# Mutating an antibody Fv against a bacterial response regulator

The target was a bacterial response regulator: MDSPIALIVEDERDLADIFAMALRSAGFEVETVQSGNAALARLDEIAPDLVVLDLHLPGVGGATILRHIREDARLAATRVIVATADDRTAELLQDQADLVLIKPVSLNQLRDLSTRLGSTTSPNRDEGAGDNAPRAEA

The starting Fv, numbered sequentially along each chain, was: VH: QVQLKESGPGLVAPSQSLSITCTVSGFSLTSYIVHWVRQPPGKGLEWLGVIYSNGVEGYNSALMSRVSISKDNSKSQVFLKMKSLQTDDTAMYYCARIDYGGLRGRGPSAYWGQGTSVTVSS VL: QAVVTQESALTTSPGETVTLTCRSSTGAVTGFNFANWVQEKPDHLFTGLIGGTTNRLPGVPARFSGSLIGDKAALTITGAQTEDEAIYFCALRYEIILVFGGGTKLTVL

All structures and outcomes here are model predictions, untested by experiment.

## VH N54Q

With VH N54Q, predicted affinity fell sharply. In CDR-H2, N54 had hydrogen-bonded to the backbone of target L40 and rested against target D44. The variant could not be docked reliably, suggesting that glutamine's extra methylene put the amide out of register.

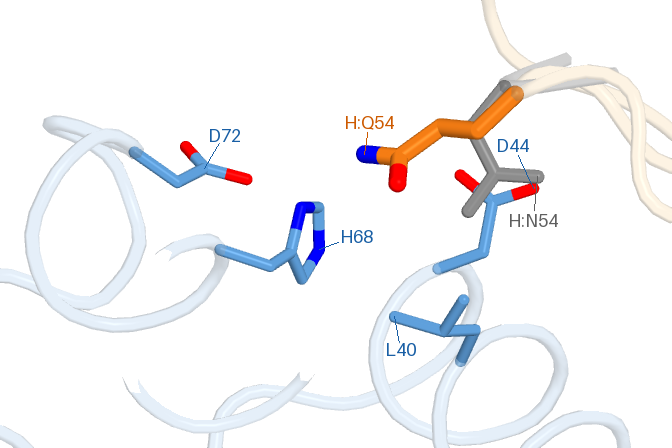
VH N54Q near target L40, D44, H68 and D72, with the old side chain gray, the new one orange and target residues blue. Throughout, dashed lines are the polar contacts of just the one model drawn; the text counts only contacts that most of the models share.

## VL F32M

With VL F32M applied, predicted binding was enhanced, and this became the working design. The CDR-L1 phenylalanine had lain against target strand residues V30 and E31, whereas methionine touched only E31. A flexible side chain may have fitted more easily, but the contacts do not explain the gain.

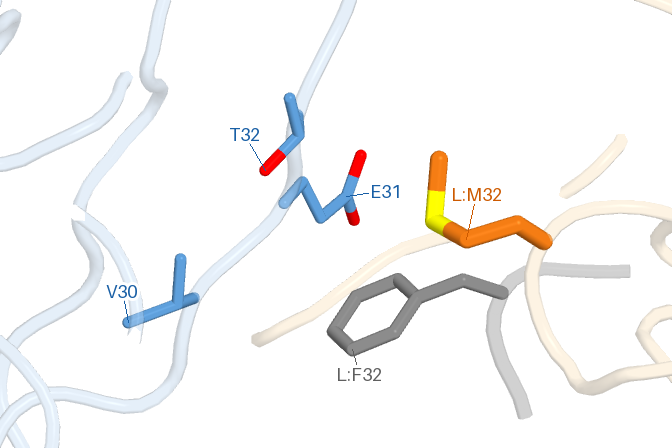
VL F32M beside target V30, E31 and T32.

## VH S31D/VL M32F

The computed effect of VH S31D/VL M32F was strongly unfavorable, and no dependable pose emerged. S31 in CDR-H1 had made no persistent contact, while M32 had touched target E31. Since the starting design had docked with F32, suspicion fell on the aspartate, perhaps repelled by this acidic target surface.

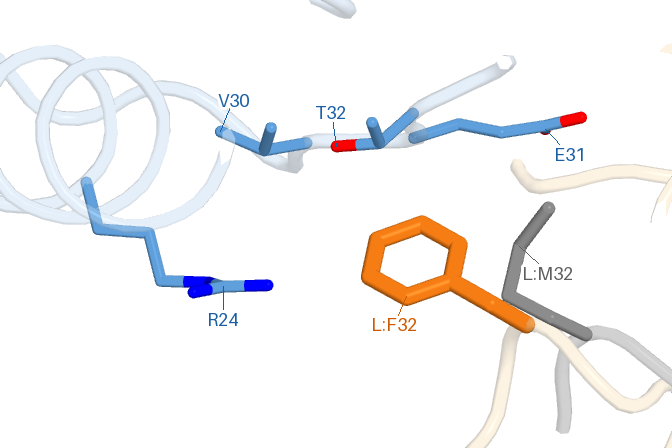
VL M32F near target R24, V30, E31 and T32.

## VH G101N/R104I

Set against the working design, VH G101N/R104I was predicted to bind far worse. In CDR-H3, the G101 backbone had hydrogen-bonded to target R42, while R104 had contacted target D2 and I5 and formed a salt bridge with D49. The variant's placement was uncertain. Asparagine may have strained the loop and isoleucine removed the charge, but their effects could not be separated.

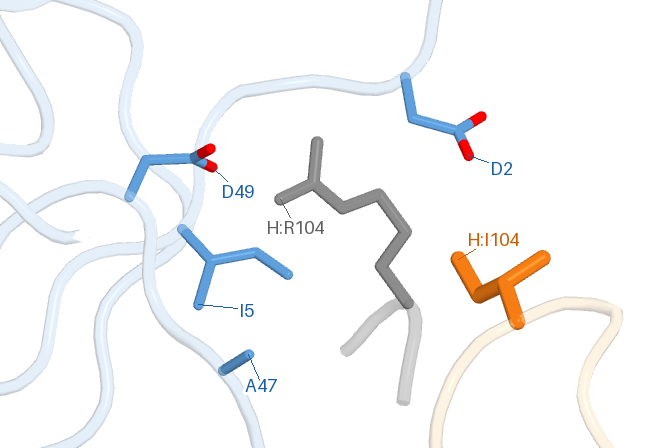
VH R104I, laid onto the earlier design's pose, near target D2, I5, A47 and D49.

## VL R93G

With VL R93G, modelled affinity dropped steeply, leaving no convincing complex. R93 in CDR-L3 had formed a salt bridge with target E45 while sitting near the like-charged target R42. That bridge, or the arginine's bulk, apparently outweighed the repulsion.

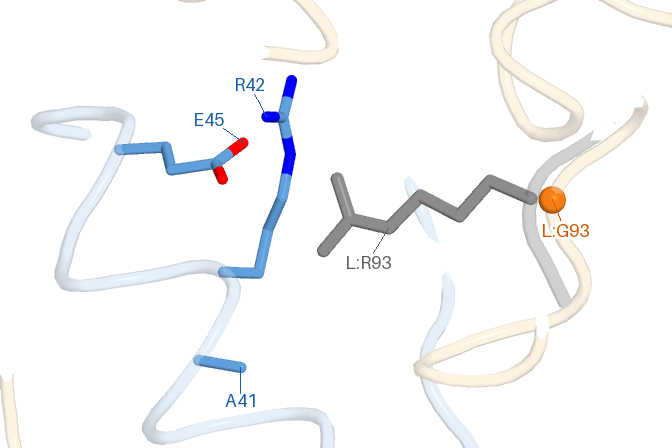
VL R93G near target A41, R42 and E45.

## VH L103F

With VH L103F applied, predicted binding was roughly maintained, so leucine stayed. In CDR-H3, L103 had packed against target I5 and E29. Phenylalanine instead met target D44 and E45 in a shifted pose. VH R104 traded target I5 and D49 for a salt bridge with D44 and hydrogen bonds to the D44 and E45 backbones, while VH G101 lost its bond to target R42. Gains and losses seemingly cancelled.

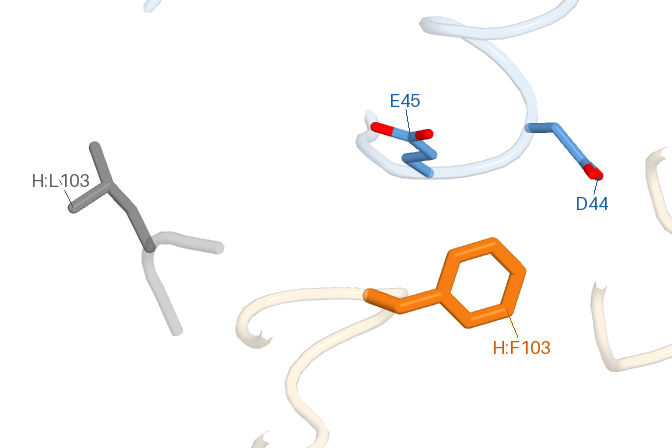
VH L103F near target D44 and E45, with the old binder laid onto the new pose.

## VH Y52F

The computed effect of VH Y52F was essentially null, and it was not kept. Both rings lay against target helix residues A41, D44 and E45, suggesting that the hydroxyl of this CDR-H2 tyrosine contributed little.

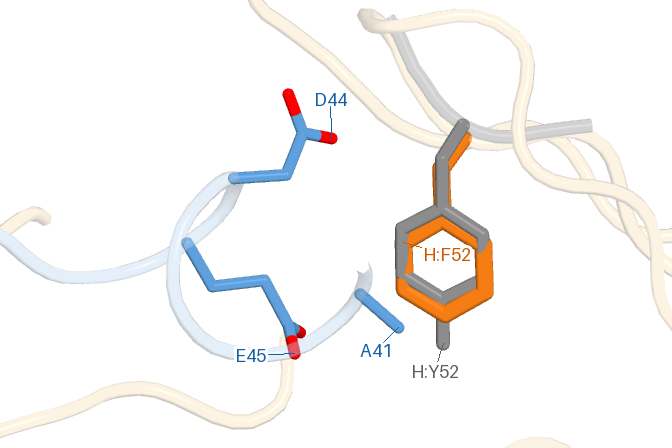
VH Y52F against target A41, D44 and E45.

## VH L103F/VL M32F

VH L103F/VL M32F was about level with the working design in predicted binding and was set aside. VL F32 touched target E31 as methionine had, while VH F103 left target I5 and E29 for E45. The pose shifted again: VH R104 exchanged target I5 and D49 for D44, VH G101 released target R42, and VH Y52 gained a hydrogen bond to target E45. Methionine's earlier advantage was not evident in this arrangement.

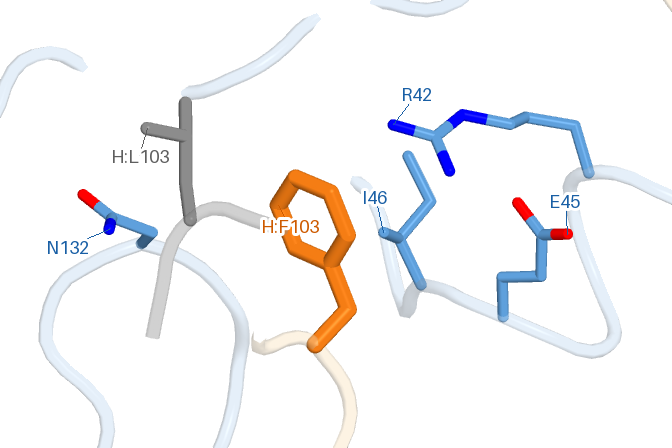
VH L103F with target R42, E45, I46 and N132, the old binder laid onto the new pose.

## VL I96V

With VL I96V, predicted affinity stayed about where it was, and isoleucine was retained. The smaller valine in CDR-L3 still covered target helix residues N37 and A38, so the extra carbon seemed dispensable. Elsewhere, VH R104 gained a hydrogen bond to the target S3 backbone, with no evident benefit.

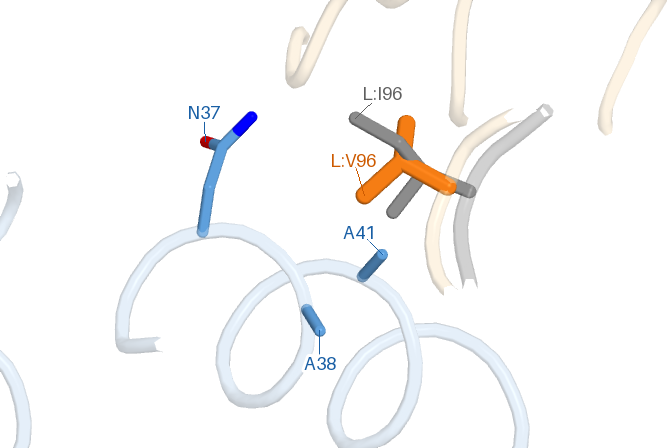
VL I96V beside target N37, A38 and A41.

## VH Y52F/L103M

With VH Y52F/L103M applied, modelled binding was largely unchanged, and neither mutation was carried forward. F52 preserved tyrosine's packing on target A41, D44 and E45. M103 kept leucine's contacts with target I5 and E29 and also reached V30 and E31. Broader nonpolar contact with this partly acidic strand apparently added little.

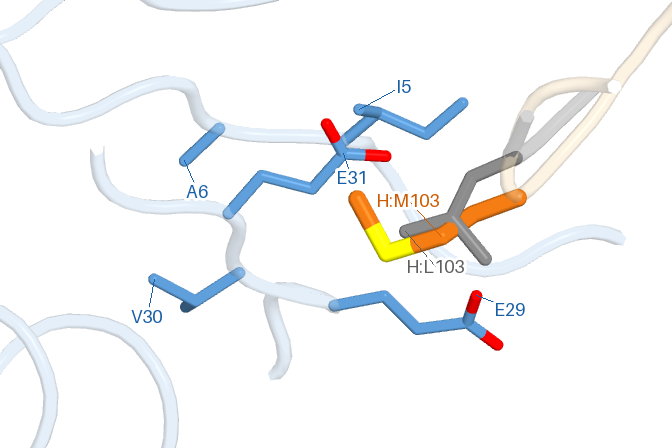
VH L103M near target I5, A6, E29, V30 and E31.

## VH Y52P

The predicted effect of VH Y52P was severely unfavorable, with no trustworthy docking. Proline removed the aromatic ring that had covered target A41, D44 and E45, and may also have distorted the CDR-H2 backbone.

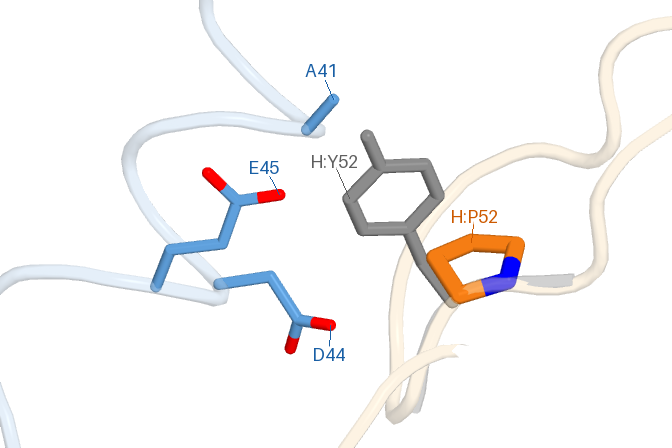
VH Y52P near target A41, D44 and E45.

## VH G102R/VL E95V

Against the working design, VH G102R/VL E95V was far inferior in predicted binding and could not be placed with confidence. G102 in CDR-H3 had only grazed target R42 and I46. E95 in CDR-L3 had hydrogen-bonded to target S35 and the Q34 backbone and packed against A38. Arginine might have crowded or repelled target R42, and valine could not supply those side-chain hydrogen bonds. Either mutation could have been responsible.

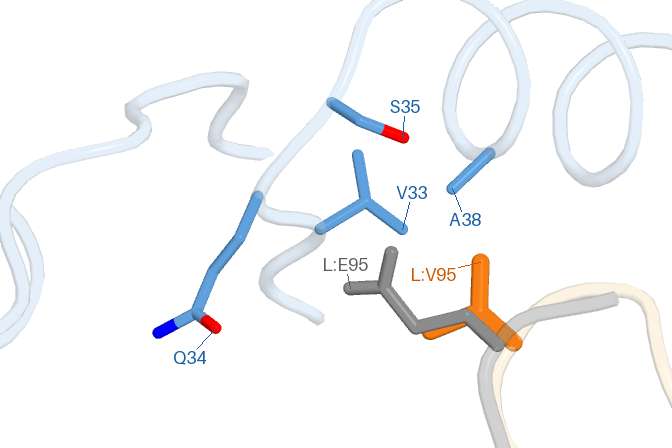
VL E95V, laid onto the earlier design's pose, near target V33, Q34, S35 and A38.

## VH Y52K

With VH Y52K, computed affinity fell heavily, and the binding mode was unresolved. Lysine offered a charge complementary to target D44 and E45, but lacked the flat face that tyrosine had laid over them and A41. Together with the phenylalanine and proline results, this suggested a need for aromatic packing.

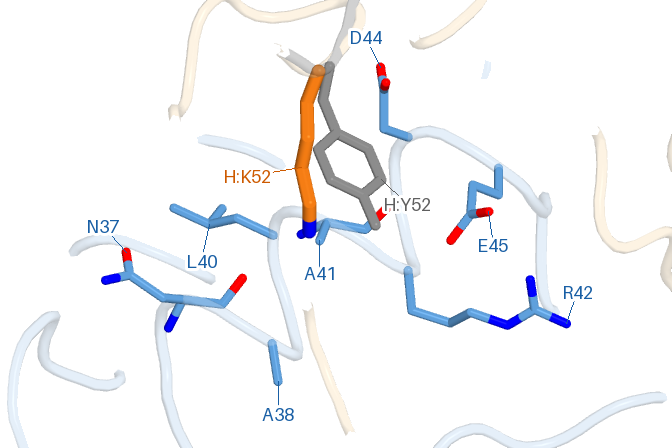
VH Y52K, laid onto the earlier design's pose, near target N37, A38, L40, A41, R42, D44 and E45.

## VH E57L/L103K

With VH E57L/L103K applied, predicted binding was greatly enhanced, and this became the working design. Position 57 in CDR-H2 made no lasting contact before or after. K103 kept leucine's packing on target I5 and E29, adding salt bridges with D2 and E29 and a hydrogen bond to the S3 backbone. VH R104 also gained packing and a backbone hydrogen bond with target A47, and VL E95 reached target V33.

Lysine plausibly suited this site because its aliphatic stem could pack while its amine paired with the acids. However, removing VH E57 also made the binder less negative, and neither mutation was tried alone.

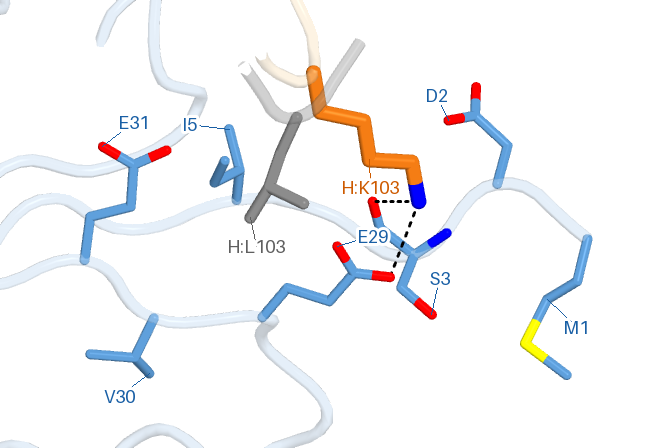
VH L103K near target M1, D2, S3, I5, E29, V30 and E31.

## VH S53D/VL R93E

The modelled effect of VH S53D/VL R93E was strongly unfavorable, and no credible pose remained. S53 in CDR-H2 had hydrogen-bonded to target D44 through both side chain and backbone, and VL R93 had paired with target E45. Each mutation probably set an acid against an acid, though their separate costs were unknown.

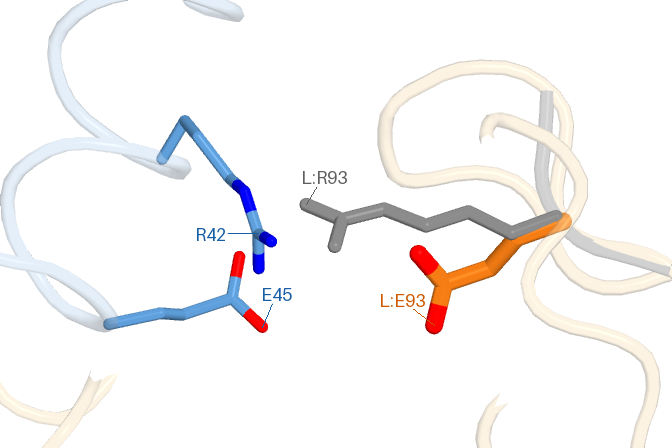
VL R93E, laid onto the earlier design's pose, near target R42 and E45.

## The resulting design

The best design carried VH E57L/L103K and VL F32M. It was predicted to bind far better than the start, with moderate confidence in its interface.

Its sequences were: VH: QVQLKESGPGLVAPSQSLSITCTVSGFSLTSYIVHWVRQPPGKGLEWLGVIYSNGVLGYNSALMSRVSISKDNSKSQVFLKMKSLQTDDTAMYYCARIDYGGKRGRGPSAYWGQGTSVTVSS VL: QAVVTQESALTTSPGETVTLTCRSSTGAVTGMNFANWVQEKPDHLFTGLIGGTTNRLPGVPARFSGSLIGDKAALTITGAQTEDEAIYFCALRYEIILVFGGGTKLTVL

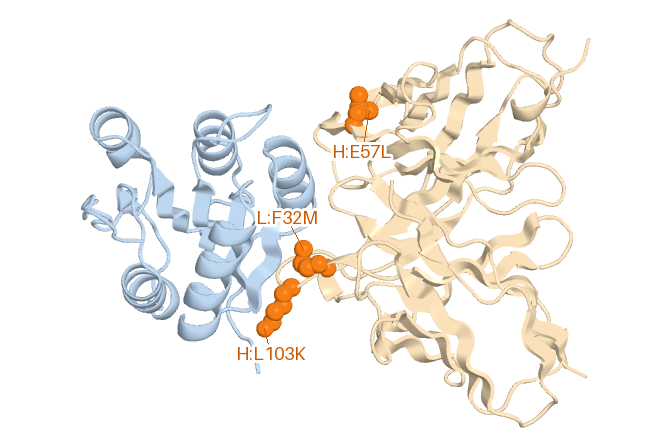
The final complex, with the target pale blue, the binder pale orange and side chains differing from the start as orange spheres.

## What the predictions favor

On the target surface from N37 to E45, the predictions favored an aromatic ring at VH 52, short hydrogen-bonding side chains at VH S53 and N54, and arginine at VL 93 facing target E45. VH I33 and V56 and VL F34 added packing but were never varied. VL 96 accepted isoleucine or valine.

Near target D2, E29 and D49, the best design used long, positive side chains, VH K103 and R104, alongside leucine at VH 57. It also had methionine at VL 32 against target E31, and retained the VH 101 and 102 glycines and the hydrogen-bonding VL E95. Support for most of these came from paired mutations.

The predictions argued against lengthening VH N54, putting proline or lysine at VH 52, removing VL R93 and, less directly, adding acids near the target's own. Positive charge was no universal remedy: it appeared useful where it could reach an acid while preserving the existing packing.